User: The target is a HEPN domain-containing protein from Sulfolobaceae.

Target sequence: MPKDLISYHISQALKRAKISIFYLEGGMISEASKEAQKSWRHIMATFLVLSLYQNSKEPPKYRSVPKSKIFSISKSLQDKGYEDLVKLSALYYALTNEIPNSEKKILISTLIEEELIHVKKWFRELWNEDYEKELNNILEELKKISK

Starting minibinder: SDPDEEEYAAFRAEIRRIQGLPPNEATDDQLIQLLAVVAEAPDRGSPLSARNRRSLESSILLAMLAVLESMREQRRRAAS

In silico complex, binder last:
Amino acid sequence: MPKDLISYHISQALKRAKISIFYLEGGMISEASKEAQKSWRHIMATFLVLSLYQNSKEPPKYRSVPKSKIFSISKSLQDKGYEDLVKLSALYYALTNEIPNSEKKILISTLIEEELIHVKKWFRELWNEDYEKELNNILEELKKISK
Amino acid sequence: SDPDEEEYAAFRAEIRRIQGLPPNEATDDQLIQLLAVVAEAPDRGSPLSARNRRSLESSILLAMLAVLESMREQRRRAAS
């Protein structure tokens, strides 16, 4: 069932976001960045699941979006109604590049907040009370970090 | 006569122009478009060096974060 695979990836995105925040609170910026990137890749995996089940009987494959294709794929999905996806992919793209660690903290927290707010909107019919509780906890922790 | 430095300077000027615009969604869209053009420079055979491309990407990304923070602050003030 594609809904089960999508829900799995949403739950993994939330889990990785929580781990990223834990590392941020500990000043472990490189580790926090890696976990934030994993969170985003799980979100992109939801779109791969949707694409594969809509168009083919082929077994689903989980793969990272190629770096050279991030913007074209994101633009295509955004045109299909996944609002702000290109913007979020730009934040992810930034984490894959060399930037000073001082700028990574803000970038990580912004990506995590924005991605989860949008996932709730994009997949509202799959969103449940447990996800809402996890999101609210994450947002609360991000406020503490930005002080 | 250095095409790398000429293209770098042109992109720097465009970043500065966009940074003077109001911090809103239209400005953010322009930064994202510019990021995509810079990020895809190797695929189109641009003279930009990897070093200058990465410098431009960092500048664009920092500008995007500044616009994003400004829009988030505007929403907080409107909601309070």

Advisor: Every structure here is a computed model, and every binding outcome is predicted from those models rather than measured.

User: What happens to affinity when E40Y is introduced into the binder?

Advisor: Predicted affinity falls sharply. E40, on helix 2, only grazes target S68 and F71. With tyrosine, the model finds no reliable placement for the binder, perhaps because the ring is too bulky there. The starting design remains the template for the next round.

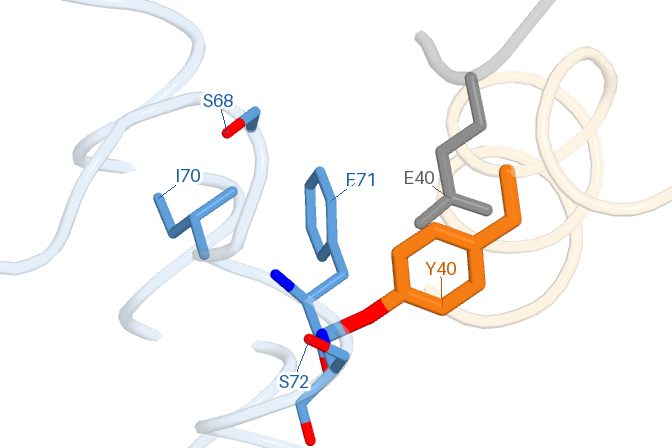
E40Y, with the old side chain gray, the new one orange, and target S68, I70, F71 and S72 blue. Dashes in these pictures mark polar contacts in a single prediction; the text follows the consensus of the predictions, so the two can differ.

User: So if I introduce L65Y, does binding go down?

Advisor: Yes, predicted binding drops steeply. L65, on helix 3, rests against target L107, and tyrosine leaves no dependable complex. The space probably cannot take a large aromatic group.

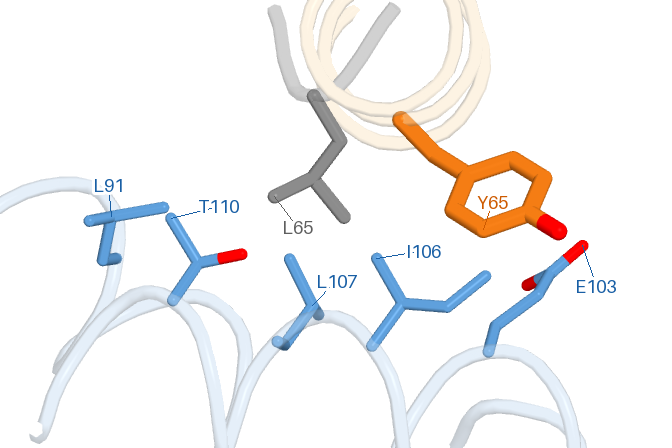
L65Y among target L91, E103, I106, L107 and T110.

User: In the model, does L35I tighten or loosen the complex?

Advisor: It loosens the modelled complex greatly. L35, on helix 2, nestles against target F71, A90 and Y93, whereas the isoleucine variant has no convincing bound arrangement. The two residues are equal in size, so branching next to the backbone may spoil the fit.

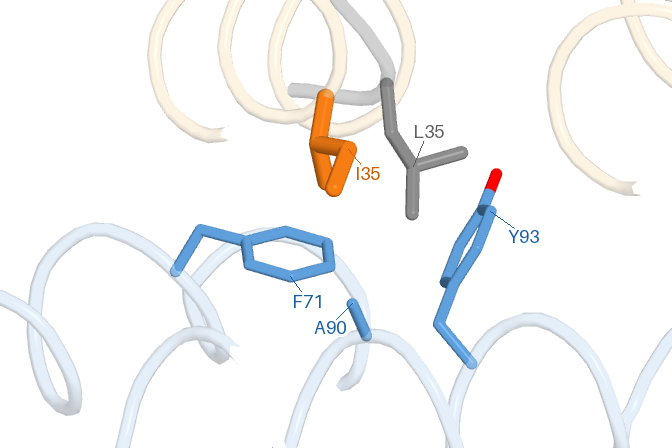
L35I beside target F71, A90 and Y93.

User: Is the interaction likely to be reinforced by L61A?

Advisor: Yes, it is predicted to be strongly reinforced. Alanine keeps leucine's contact from helix 3 to target A94. Binder L62 gains packing against target I99, binder R72 hydrogen-bonds to target S109, and binder E57 now bonds to target N97 through its backbone. The smaller residue plausibly lets the helix seat better. L61A joins the template.

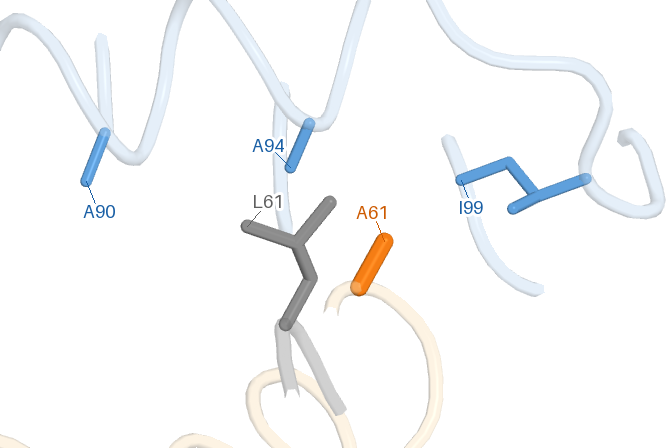
L61A beside target A90, A94 and I99.

User: What does L62R do to affinity?

Advisor: Computed affinity falls a long way. L62, on helix 3, lies against target I99, while arginine finds no lasting partner. Elsewhere, polar links to target K75, N97 and S109 vanish as others form to K87 and S68, suggesting an unfavorable shift across the interface.

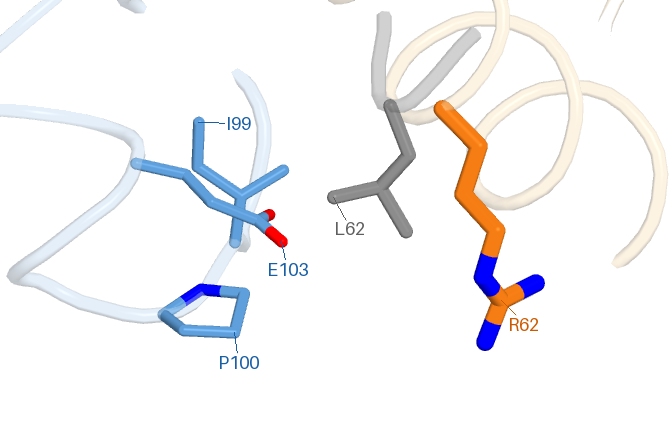
L62R near target I99, P100 and E103.

User: If I introduce A36H, does binding go down?

Advisor: Yes, it is expected to drop heavily. A36, on helix 2, sits against target F71, and histidine leaves the binder's placement uncertain. There may be room for little beyond a methyl group.

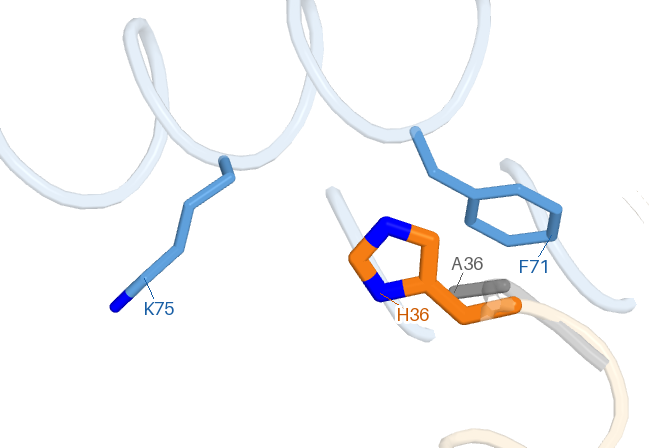
A36H near target F71 and K75.

User: Does S58N tighten or loosen the complex?

Advisor: It loosens it in the model. Asparagine keeps serine's hydrogen bond from helix 3 to the backbone of target E98 and adds contacts with target N97 and I99. Other contacts form too, but binder E40 loses target S72 and K75, and binder L68 loses target I106. Those losses may outweigh the gains.

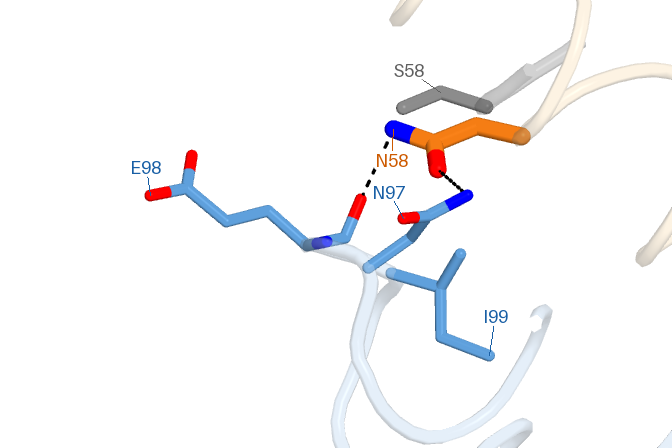
S58N beside target N97, E98 and I99.

User: Is I32L likely to reinforce the interaction?

Advisor: No, the prediction has it badly undermined. I32, on helix 2, fits against target K87 and A90, and leucine yields no trustworthy complex. As at binder position 35, shape seems to matter beyond hydrophobicity.

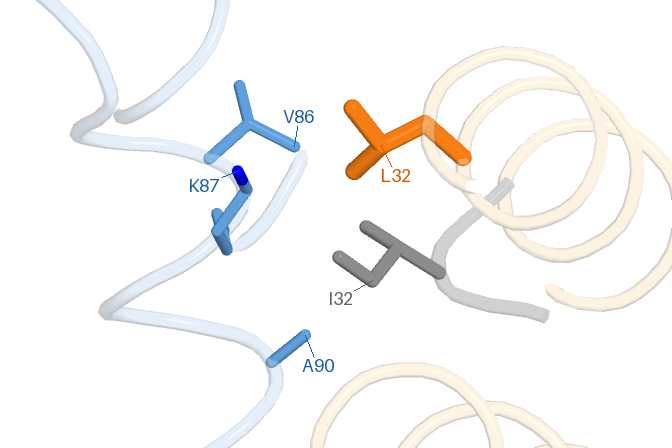
I32L beside target V86, K87 and A90.

User: What happens to affinity with R72T?

Advisor: Predicted affinity falls steeply. R72, on helix 3, lies against target I106 and hydrogen-bonds to target S109, while threonine merely brushes target E114. Binder L68 also loses target I106, and binder E40 its salt bridge to target K75. Threonine may be too short, or less suited to the helix.

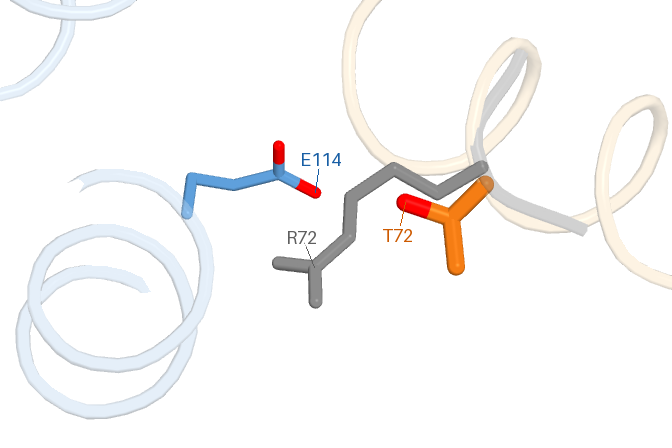
R72T near target E114, with the old binder overlaid on the new pose.

User: So with D28F, does binding go down?

Advisor: No, predicted binding goes up. D28, on helix 2, scarcely reaches target K87, whereas phenylalanine packs against both K87 and L91. Binder I32 gains target V86, and binder M64 gains target L91. The ring probably covers a nonpolar patch formed by the leucine and the lysine's hydrocarbon stem. The template becomes D28F/L61A.

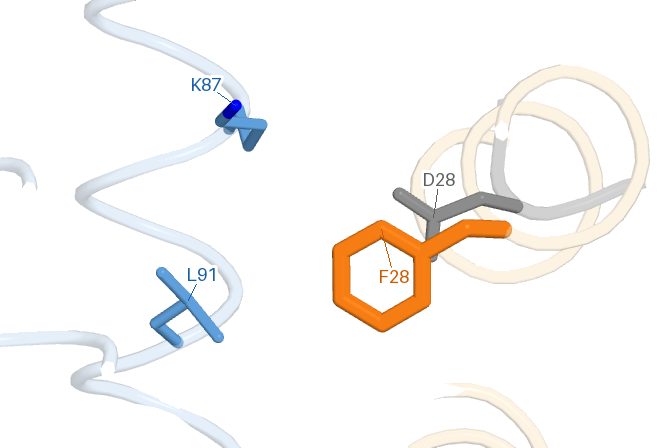
D28F beside target K87 and L91.

User: On this template, does L62R tighten or loosen the complex?

Advisor: Neither; modelled binding is about unchanged, so L62 stays. This time arginine preserves the contact with target I99, which binder L65 also reaches. F28 may steady the interface enough to tolerate a previously costly substitution.

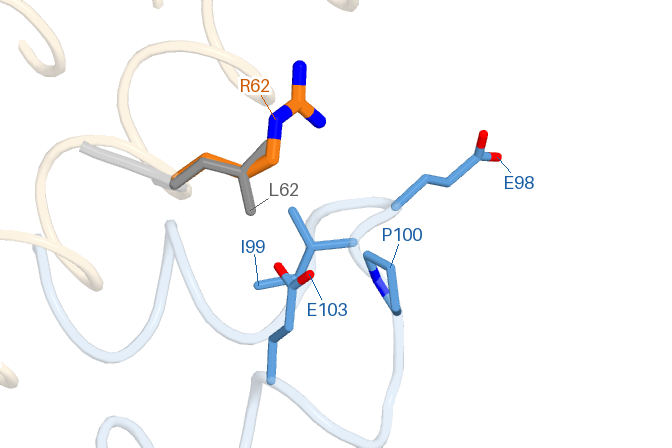
L62R near target E98, I99, P100 and E103.

User: Is the interaction likely to be reinforced by F28V?

Advisor: No, it is predicted to be severely undermined. Valine holds neither target K87 nor L91, and the contacts that binder I32 and M64 gained with F28 disappear. Position 28 apparently needs reach as well as nonpolar character.

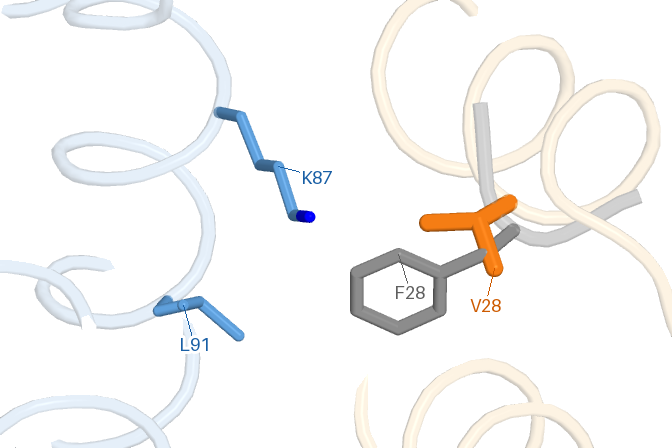
F28V near target K87 and L91.

User: How does affinity respond to L65A?

Advisor: Computed affinity rises. Alanine retains leucine's contacts with target E103 and L107, while binder A61 gains target I99 and binder L62 gains target E103. Together with the tyrosine result, this suggests that helix 3 settles best with little bulk here. The template becomes D28F/L61A/L65A.

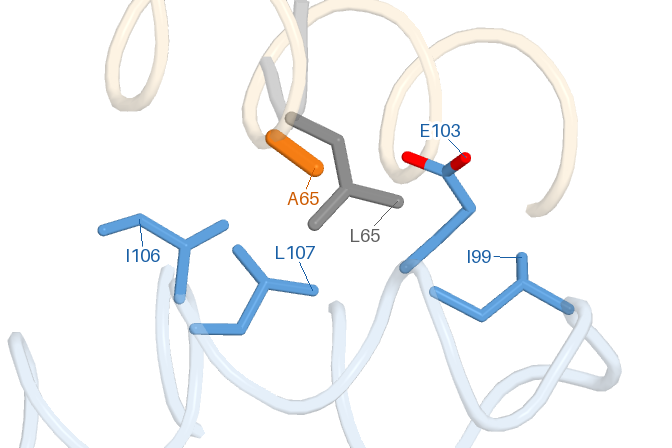
L65A among target I99, E103, I106 and L107.

User: If I introduce L62N, does binding drop?

Advisor: No, it holds steady in the model, and L62 stays. Leucine touches target I99 and E103, and asparagine only I99, so the second contact looks dispensable.

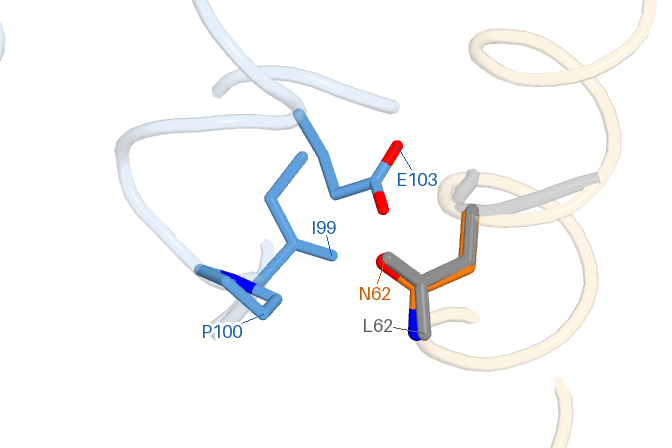
L62N near target I99, P100 and E103.

User: Does S58R make the complex tighter or looser?

Advisor: Neither, by prediction, so S58 stays. Serine's hydrogen bond to the backbone of target E98 gives way to packing against that residue and a backbone hydrogen bond to target N97, apparently an even trade.

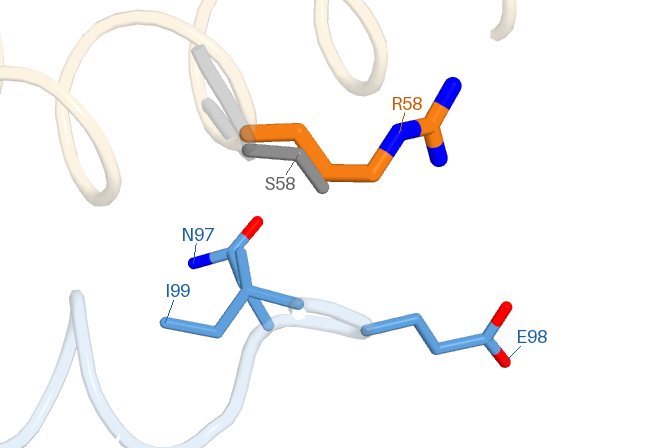
S58R beside target N97, E98 and I99.

User: Is R76I likely to reinforce the interaction?

Advisor: No, it is expected to stay as is, and the template keeps R76. That helix 3 arginine hydrogen-bonds to the backbone of target S146, a residue isoleucine only skims. Binder R72 takes over the bond, which may compensate.

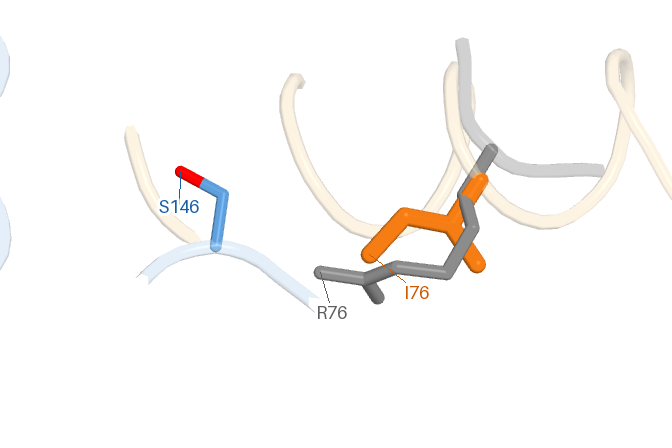
R76I near target S146.

User: What happens to affinity with E69R?

Advisor: Predicted affinity holds steady, so E69 stays. Both residues reach from helix 3 to target I106, and arginine adds a salt bridge to target E103. The contacts do not explain why that brings no benefit.

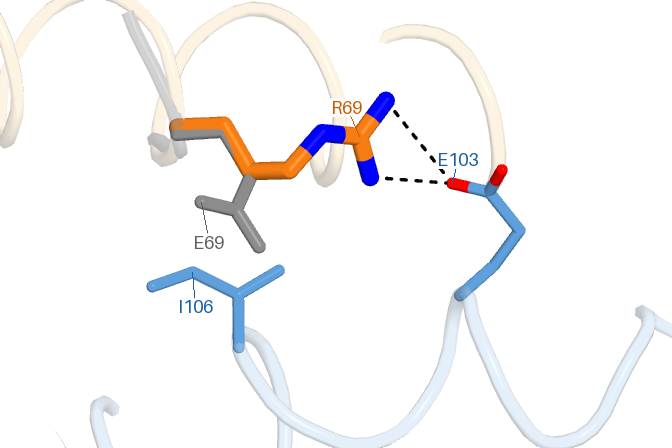
E69R beside target E103 and I106.

User: And if I introduce R72Q, does binding go down?

Advisor: No, computed binding stays level, and R72 is kept. Arginine rests against target I106 and S146, which glutamine hardly reaches, so that packing seems optional here. Glutamine may suit the helix better than threonine, though the two rounds use different templates.

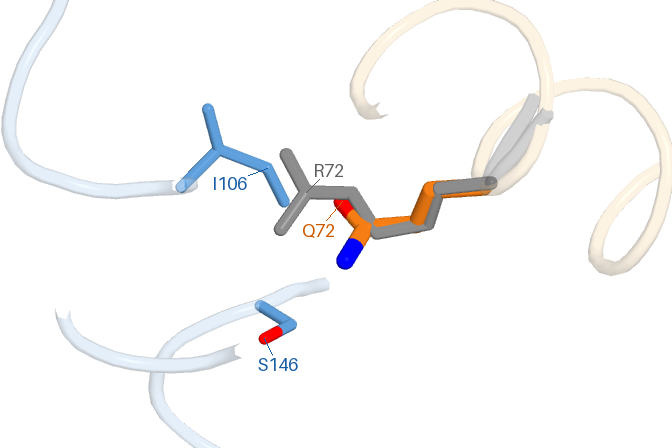
R72Q near target I106 and S146.

User: Does R54F tighten or loosen the complex?

Advisor: Neither; modelled binding is much the same, and R54 stays. Both side chains, on helix 3, only graze target N97, so the position is probably peripheral.

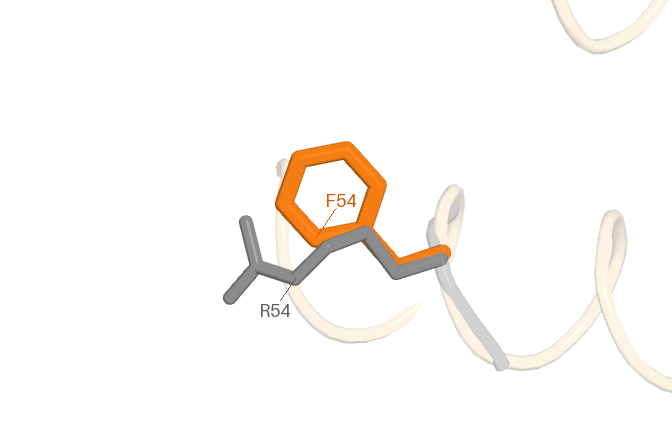
R54F, with no target residue close enough to be drawn.

User: Which design comes out best, and what does this target want from a binder?

Advisor: D28F/L61A/L65A comes out best, with a confidently modelled interface and far better predicted binding than the start.

Its sequence: SDPDEEEYAAFRAEIRRIQGLPPNEATFDQLIQLLAVVAEAPDRGSPLSARNRRSLESSIALAMAAVLESMREQRRRAAS

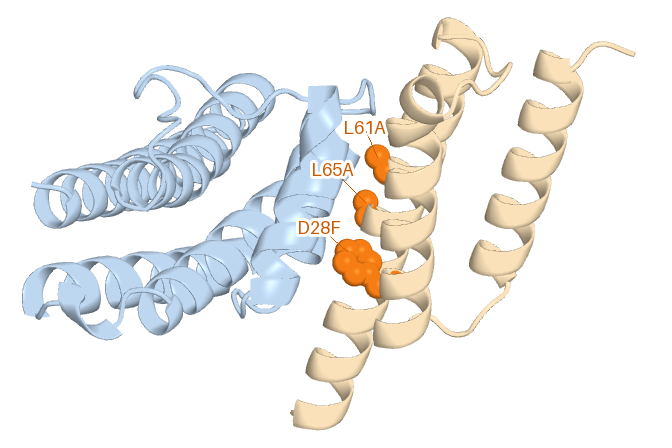
The final complex, with the target pale blue, the binder pale orange and D28F/L61A/L65A as orange spheres.

The predictions favor a closely fitted, mostly nonpolar face on two binder helices. On helix 2, they favor a large ring at position 28 against target K87, isoleucine at 32 against target K87 and A90, leucine at 35 against target F71, A90 and Y93, and alanine at 36 against target F71. On helix 3, they favor small side chains at 61 and 65, facing target A94, I99, E103 and L107. Binder A39, E57, M64 and L68 also line the interface but are not varied.

Binder positions 54, 58, 62, 69, 72 and 76 each tolerate a substitution on the final template without predicted gain, although S58N, L62R and R72T are costly on an earlier one. The predictions argue against bulky rings at binder positions 36, 40 and 65, a short side chain at 28, and swapping leucine and isoleucine at 32 or 35.